The target, a putative minor fimbrial subunit from Enterobacteriaceae: MGYRLSCNGRVSDYLKLQIQGNAVTINGESVLQTDVDGLGIRLQTATDGALVSPGNTQWLSFQYSGGSGPAIEAIPVKDNGVTLTGGAFNAGATLVVDYQ

The starting nanobody: QVQLVESGGGSVQAGGSLRLSCAASGSTYSLIVKAWFRQAPGKGREGVAVIAFSTYYADAVKGRFTISQDNAKNTLYLQMNSLKPEDTAMYYCAASNKFTFGNLLDNPGLYQYWGQGTQVTVSS

Predicted starting complex, target first:
Amino acid sequence: MGYRLSCNGRVSDYLKLQIQGNAVTINGESVLQTDVDGLGIRLQTATDGALVSPGNTQWLSFQYSGGSGPAIEAIPVKDNGVTLTGGAFNAGATLVVDYQ
Amino acid sequence: QVQLVESGGGSVQAGGSLRLSCAASGSTYSLIVKAWFRQAPGKGREGVAVIAFSTYYADAVKGRFTISQDNAKNTLYLQMNSLKPEDTAMYYCAASNKFTFGNLLDNPGLYQYWGQGTQVTVSS
């Protein structure tokens, strides 16, 4: 099965997605918070690297046609003044999809 | 760079249980899709379970296998109950920093990182 959207048998052309999670600002951008100080996860569209800000106020609109939709890429980012040590970390996010 | 190492495989009688572990090390911070795949002799690699924003399972394992993770240990798990001889395979841990809509279980090409595998053998 996998992550396929069902549109009740109708072709749904226009959807929006939101990544819900705690945000922090790193290097001027709103990124997903981790439990490691100074480390965030930049979420972006894979096609052009456009920022997908976590939270409950921003939506990314897209067209979905039969199992094809946007790819979301996660890139670790750190504050320039922070030295990272190795170890486990946590970050959490929820993907919400709705009709436009 | 990410390294994935599986453990917990072995031989078990049908009806038994095993728990597989996958320890991740390296730059693991952005691994937003994690999965278990398996490959039986003479067959292609097939998806078993995925954890991303939610969990998904292959039909053949639903209700018997559970994917989970322990973020404090940076470890992915597969709890396998009610094992059957057809579950005999090499089991692989896989991960990606990319999520896309579609069938994450049928497309191993979406996964950037792979472990070396751990053998599971289920005898009748």
């Amino acid at each position: 099965m996998g992550y396929r959207l069902s549109c009740n048998g109708r072709v749904s052309d226009y959807l929006k997605l939101q990544i819900q999670g705690n945000a922090v600002t790193i290097n001027g951008e709103s990124v997903l918070q981790t439990d490691v100080d100074g480390l965030g996860i930049r979420l972006q569209t894979a096609t052009d690297g456009a920022l997908v800000s976590p939270g409950n106020t921003q939506w990314l609109s897209f067209q979905y046609s039969g199992g094809s939709g946007p790819a979301i890429e996660a890139i670790p980012v750190k504050d320039n003044g922070v030295t990272l040590t190795g170890g486990a970390f946590n970050a959490g996010a929820t993907l919400v999809v709705d009709y436009q | 760079q990410v390294q994935l190492v599986e453990s917990g495989g072995g031989s078990v009688q049908a009806g038994g249980s095993l728990r597989l572990s996958c320890a991740a090390s390296g730059s693991t911070y952005s691994l937003i899709v994690k999965a278990w795949f398996r490959q039986a002799p003479g067959k292609g690699r097939e998806g078993v379970a995925v954890i991303a924003f939610s969990t998904y399972y292959a039909d053949a394992v639903k209700g018997r296998f559970t994917i989970s993770q322990d973020n404090a240990k940076n470890t992915l798990y597969l709890q396998m109950n009610s094992l059957k001889p057809e579950d005999t395979a090499m089991y692989y841990c896989a991960a990606s920093n990319k999520f896309t809509f579609g069938n994450l279980l049928d497309n191993p090409g979406l996964y950037q990182y792979w472990g070396q595998g751990t053998q599971v053998t289920v005898s009748s």

The site combines hydrophobic strand residues, including target Phe62, Ile72 and Leu95, with loops around target Gly69 and Phe89. Numbering is sequential along each chain, not an antibody scheme, and residues belong to the binder unless marked as the target's.

All structures and binding effects here are computed predictions, not laboratory measurements. Each candidate is compared with the reference, the best design so far.

## Candidate 1

Problem: Lys98 rests against target Glu73, and Gly102 shares a backbone hydrogen bond with target Tyr3. Do glutamine in place of Lys98 and histidine in place of Gly102 help or harm?

Solution: They greatly harm predicted binding. No reliable pose emerges to show which substitution is responsible.

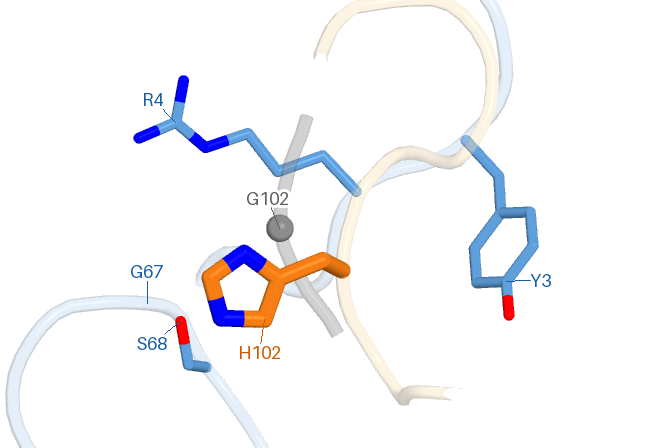
Histidine in place of Gly102 near target Tyr3 and Ser68, with old residues gray, new ones orange and the target's blue. Only one of the repeated predictions is pictured each time, with dashes for its possible hydrogen bonds; the text follows the consensus of the predictions, so the two can differ.

## Candidate 2

Problem: Tyr29 touches target Leu39, Pro76 and Phe89, while Ser30 lies along target residues 74–76. Is binding better or worse with asparagine in place of Tyr29 and alanine in place of Ser30?

Solution: Far worse, the model predicts, with no dependable placement. Small, polar asparagine may cover this hydrophobic patch poorly.

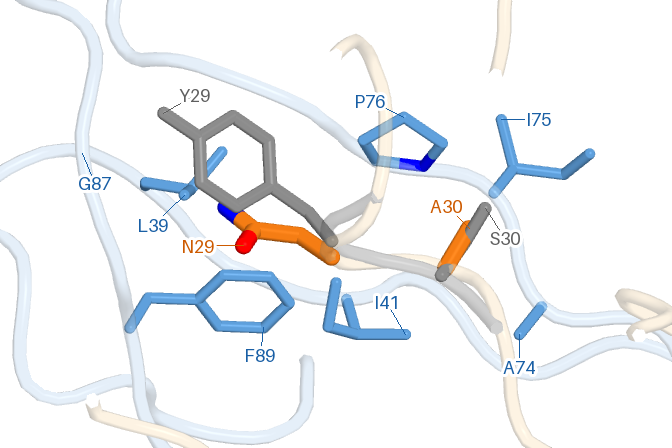
Asparagine at 29 and alanine at 30, overlaid on the reference pose near target Pro76 and Phe89.

## Candidate 3

Problem: Ser30 contacts target residues 74–76, and Thr100 contacts target Ala71. With glycine in place of Ser30 and glutamine in place of Thr100, is binding tighter, looser or the same?

Solution: Tighter, by prediction, and this becomes the reference. Gln100 keeps the old contact and hydrogen-bonds to the backbone of target Gly69. Gly30 only grazes the surface, while Tyr29 now reaches target Leu84 and Gly86. Either the added bond or a better-seated tyrosine could account for the gain.

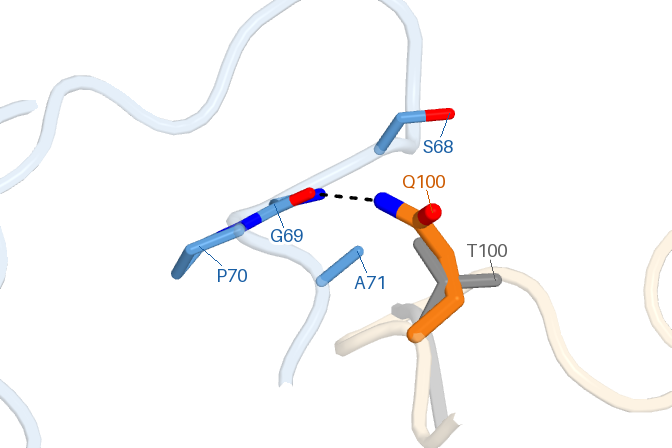
Glutamine in place of Thr100 near target Gly69 and Ala71.

## Candidate 4

Problem: Lys98 now forms a salt bridge with target Glu73, and Gly102 skims target Tyr3, Tyr64 and Gly67. What happens here with glutamine in place of Lys98 and histidine in place of Gly102?

Solution: Predicted binding again decreases sharply, and the pose is uncertain. Neutral glutamine cannot preserve the charge pair, a plausible contributor.

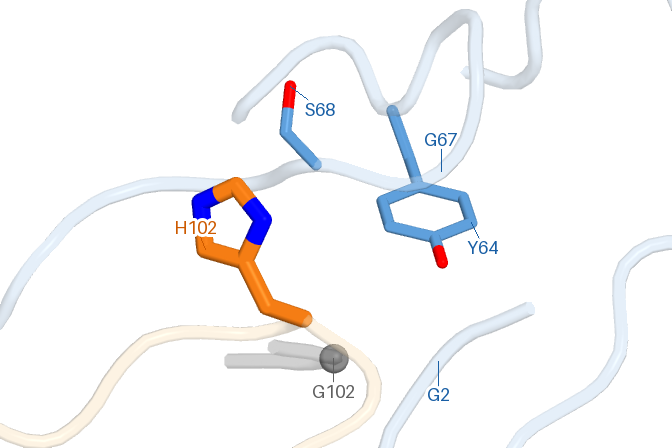
Histidine in place of Gly102 near target Tyr64, Gly67 and Ser68.

## Candidate 5

Problem: Gly102 has only glancing contacts, and Leu105 has no consistent partner. Do tyrosine in place of Gly102 and valine in place of Leu105 help or harm?

Solution: They severely harm modelled binding, leaving no trustworthy pose. Tyrosine might fit poorly, or valine might reshape CDR3; the contacts cannot say.

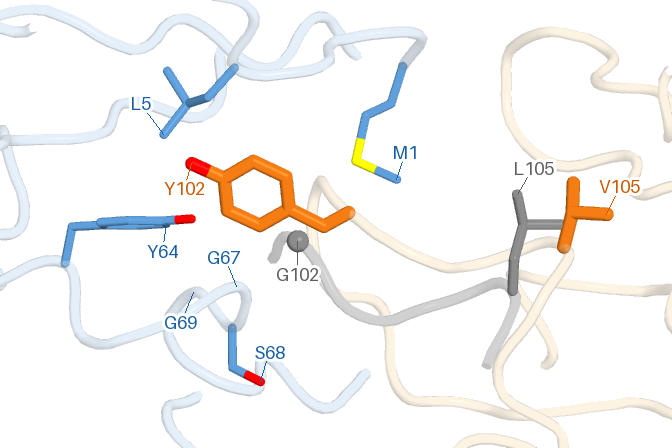
Tyrosine at 102 and valine at 105, shown with target Tyr64 and Ser68.

## Candidate 6

Problem: Tyr29 covers the patch around target Pro76, Tyr56 hydrogen-bonds to target Tyr3, Lys98 pairs with target Glu73, and Phe101 meets target Phe62, Tyr64 and Val97. Is binding better or worse with glycine in place of both Tyr29 and Lys98, glutamine in place of Tyr56 and leucine in place of Phe101?

Solution: Expected binding is much worse, with no settled pose. Losing three aromatic rings and a salt bridge probably removes too much interface.

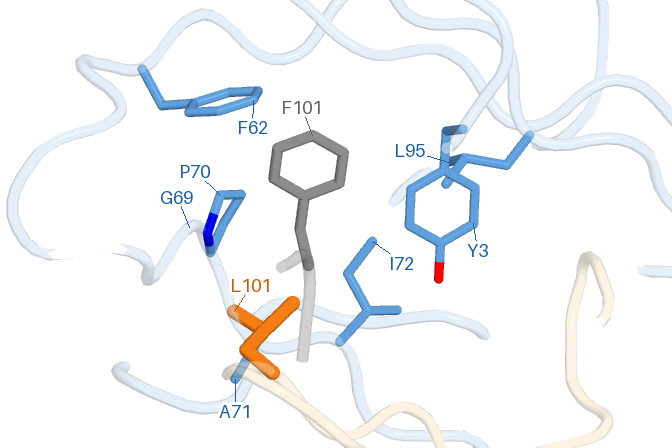
Leucine in place of Phe101, overlaid on the reference pose near target Phe62 and Gly69.

## Candidate 7

Problem: Phe53 lies against target Ile19, Ala93 and Leu95, while Leu104 brushes target Tyr3. With valine in place of Phe53 and tryptophan in place of Leu104, is binding tighter, looser or the same?

Solution: Far looser in the model, which cannot place the binder reliably. Valine may fall short of the patch, or tryptophan may crowd its neighbours.

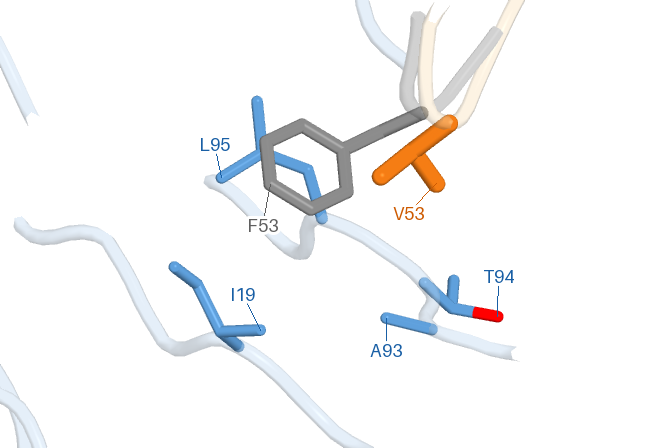
Valine in place of Phe53, overlaid on the reference pose near target Ile19, Ala93 and Leu95.

## Candidate 8

Problem: Phe101 nestles among target Tyr3, Leu15, Phe62, Tyr64 and Val97, while Gly102 makes little contact. What happens with leucine in place of Phe101 and alanine in place of Gly102?

Solution: Computed binding decreases greatly. Leu101 keeps the backbone bonds to target Gly69 and Pro70 and gains target Leu5, but loses target Tyr3, Leu15 and Tyr64. Ala102 meets target Ser68. The pocket may prefer an aromatic ring, though alanine's effect cannot be separated.

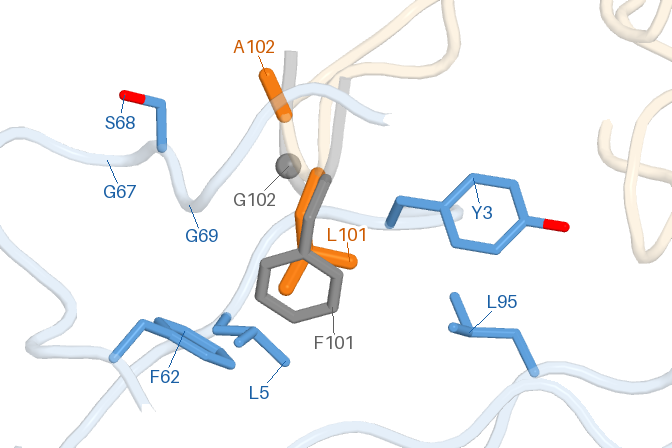
Leucine at 101 and alanine at 102 near target Leu5, Phe62 and Ser68.

## Candidate 9

Problem: Tyr29 touches target Pro76, Phe99 touches target Tyr3 and Leu95, Phe101 touches target Phe62, and Leu105 lacks a steady partner. Do arginine, glutamate, histidine and methionine in their respective places help or harm?

Solution: They harm predicted binding badly, and no clear pose results. Putting charged or polar groups against three largely hydrophobic patches is probably costly.

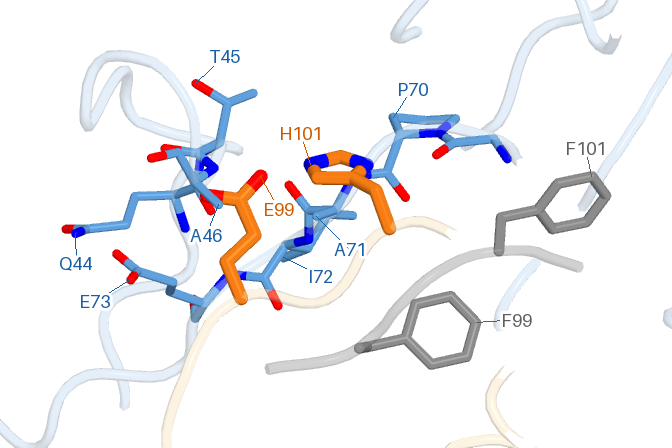
Histidine at 101 and glutamate at 99, overlaid on the reference pose near target Ile72 and Glu73.

## Candidate 10

Problem: Ala52 has no stable contact, Gln100 bonds to target Gly69, Phe101 occupies the pocket at target Phe62, and Gly102 grazes target Gly67. Is binding better or worse with leucine, threonine, tyrosine and histidine in their respective places?

Solution: Better; predicted binding improves, and all four enter the reference. Leu52 finds no steady partner, Thr100 touches target Ser68 and Ala71, and Tyr101 keeps a ring in the pocket. His102 hydrogen-bonds to the backbone of target Gly67 and leans on target Ser68.

A closer fit to this loop may explain the gain, though no substitution is isolated. Histidine's acceptance here points suspicion at losing Lys98 in candidates 1 and 4.

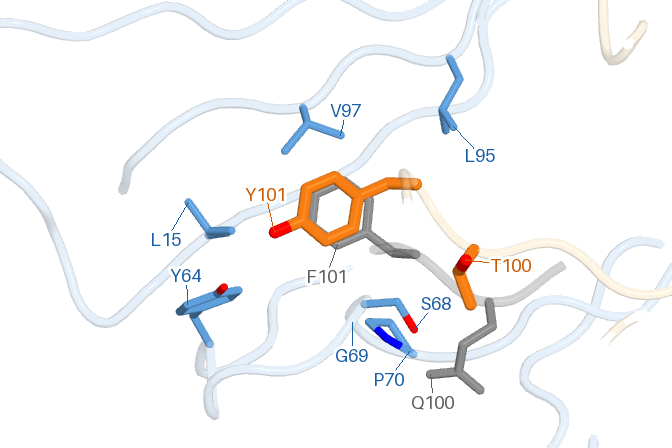
Tyrosine at 101 and threonine at 100 near target Leu15, Ser68 and Val97.

## Candidate 11

Problem: Thr28 hydrogen-bonds to the backbone of target Gly87. Tyr29 does likewise with target Gly86 while touching target Leu39, Pro76, Leu84 and Phe89. With serine in place of Thr28 and valine in place of Tyr29, is binding tighter, looser or the same?

Solution: Much looser, as modelled. Both bonds vanish, Ser28 makes no lasting contact, and Val29 reaches only target Pro76 and Phe89. Hydrophobicity without tyrosine's reach seems insufficient, although serine may share the blame.

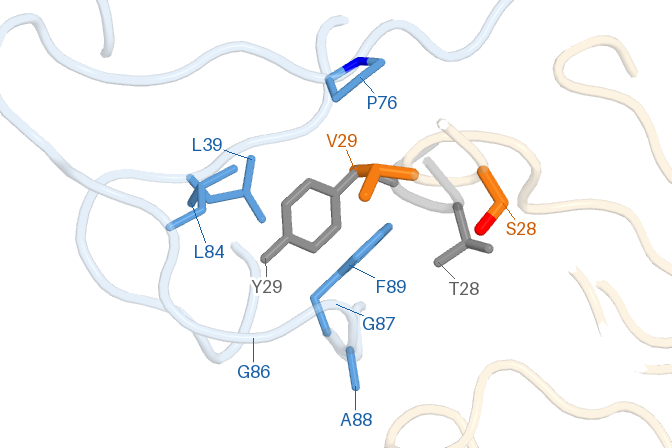
Valine at 29 and serine at 28 near target Pro76, Gly87 and Phe89.

## Candidate 12

Problem: Ile32 touches target Ala74, Phe53 touches target Leu32 and Ala93, Ser54 bonds to target Gly2, and Phe99 meets target Ile19 and Ile72. What happens with leucine, valine, tyrosine and tyrosine in their respective places?

Solution: Predicted binding decreases steeply, without a credible pose. Valine at 53 recurs from candidate 7, but burying a hydroxyl at 99 could also hurt.

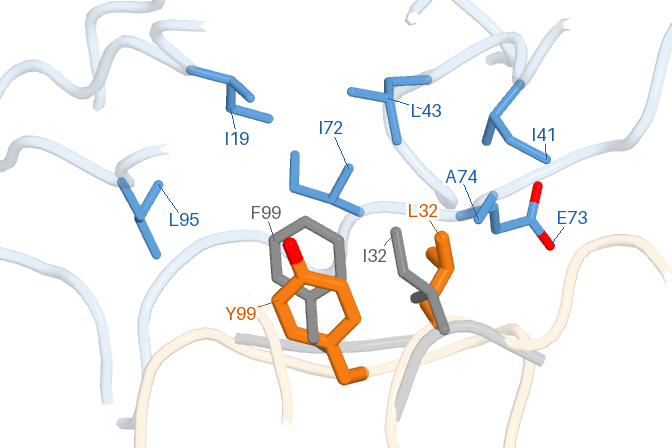
Tyrosine at 99 and leucine at 32, overlaid on the reference pose near target Ile19, Ile72 and Ala74.

## Candidate 13

Problem: Phe53 rests on target Ala93, Thr55 has no regular contact, Asn97 hydrogen-bonds to the backbone of target Ala74, and Lys98 pairs with target Glu73. Do leucine, proline, threonine and glutamine in their respective places help or harm?

Solution: They greatly harm expected binding, and the placement is unresolved. CDR3 may lose its hold on the target strand, or proline may distort CDR2.

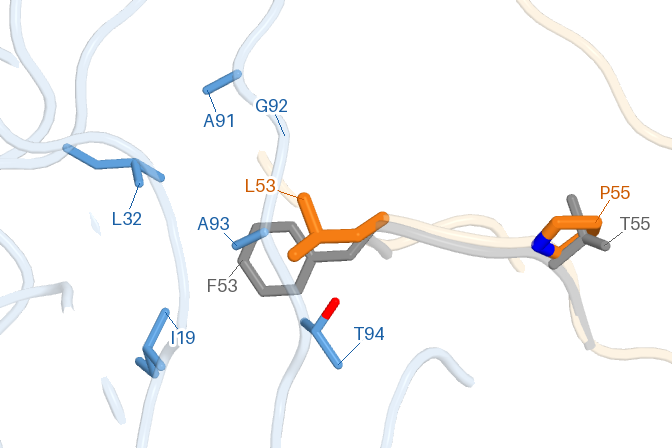
Leucine at 53 and proline at 55, overlaid on the reference pose near target Leu32 and Ala93.

## Candidate 14

Problem: Tyr29 spans the patch around target Pro76, Leu31 brushes target Phe89, Tyr56 now lacks a steady partner, and Phe99 meets target Ile19 and Ile72. Is binding better or worse with alanine, serine, asparagine and histidine in their respective places?

Solution: Far worse; computed binding drops, with no convincing pose. Lost hydrophobic packing at 29 and 99 is a likely cause.

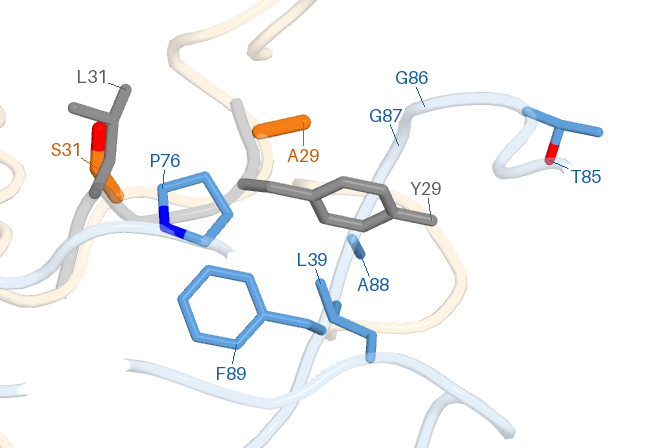
Alanine at 29 and serine at 31, overlaid on the reference pose near target Pro76 and Phe89.

## Candidate 15

Problem: Tyr56 makes no consistent contact, while His102 bonds to target Gly67 and touches target Ser68. With leucine in place of Tyr56 and asparagine in place of His102, is binding tighter, looser or the same?

Solution: Tighter, the model predicts, and both carry forward. Asn102 keeps those contacts and adds a hydrogen bond to the backbone of target Gly69, while Tyr101 gains target Leu95. The compact amide plausibly suits this glycine-rich loop. Leu56 has no steady partner but could contribute indirectly.

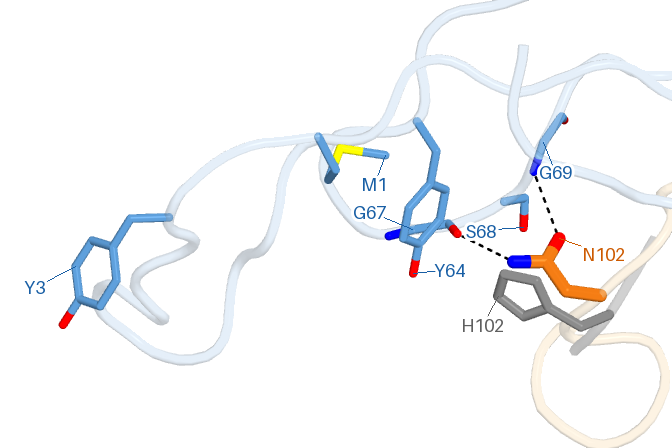
Asparagine in place of His102 near target Gly67, Ser68 and Gly69.

## Candidate 16

Problem: Gly30 skims target Ile41, Ala74, Pro76 and Phe89, and Leu31 grazes target Phe89. What happens with lysine in place of Gly30 and proline in place of Leu31?

Solution: Modelled binding decreases sharply, and the pose is unreliable. Lysine may be too long and charged for this spot, and proline may bend CDR1.

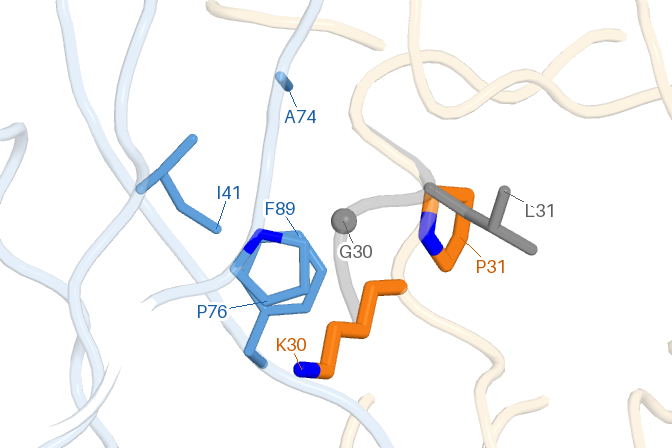
Lysine at 30 and proline at 31, overlaid on the reference pose near target Ile41 and Phe89.

## Candidate 17

Problem: Lys98 lies against target Ala46 and Glu73, and Asn102 bonds to target Gly67 and Gly69. Do glutamine in place of Lys98 and glycine in place of Asn102 help or harm?

Solution: They severely harm predicted binding, leaving the pose in doubt. Removing the positive charge, the bonding amide at 102, or both could explain it.

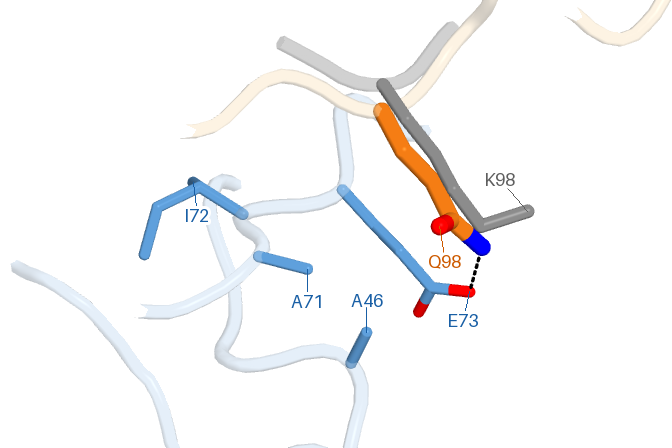
Glutamine in place of Lys98 near target Ala46 and Glu73.

## The resulting design

Candidate 15 is the best overall, with far better predicted binding than the start: QVQLVESGGGSVQAGGSLRLSCAASGSTYGLIVKAWFRQAPGKGREGVAVILFSTLYADAVKGRFTISQDNAKNTLYLQMNSLKPEDTAMYYCAASNKFTYNNLLDNPGLYQYWGQGTQVTVSS

It carries Gly30, Leu52, Leu56, Tyr101 and Asn102, with position 100 back at its original threonine, and its interface is modelled with confidence.

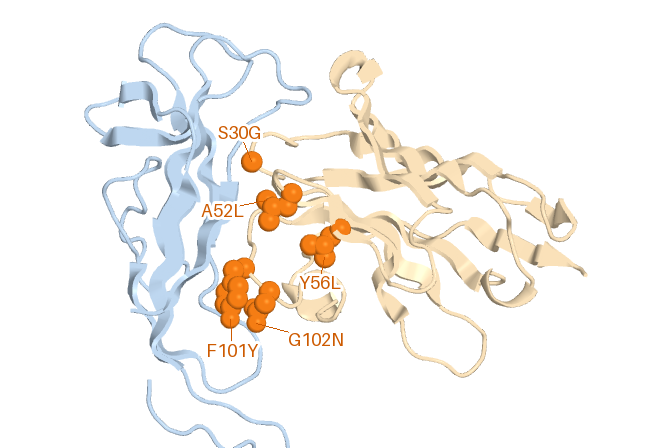
The final complex, with the target pale blue, the binder pale orange and side chains that differ from the start as orange spheres.

The predictions favor aromatic rings on this target's hydrophobic patches: Tyr29 at target Pro76 and Phe89, Phe99 at target Ile19 and Ile72, tyrosine or phenylalanine at 101 beside target Phe62, and probably Phe53 at target Ala93. They also favor backbone pairing from Asn97 and Phe99 to the target strand, lysine at 98 near target Glu73, a tiny residue at 30, and a compact hydrogen-bond donor at 102 for target loop 67–69.

Because every candidate combines substitutions, these preferences remain inferences. They argue against shrinking or charging the aromatic positions, removing the charge at 98, and putting proline next to the contacting residues of CDR1 or CDR2.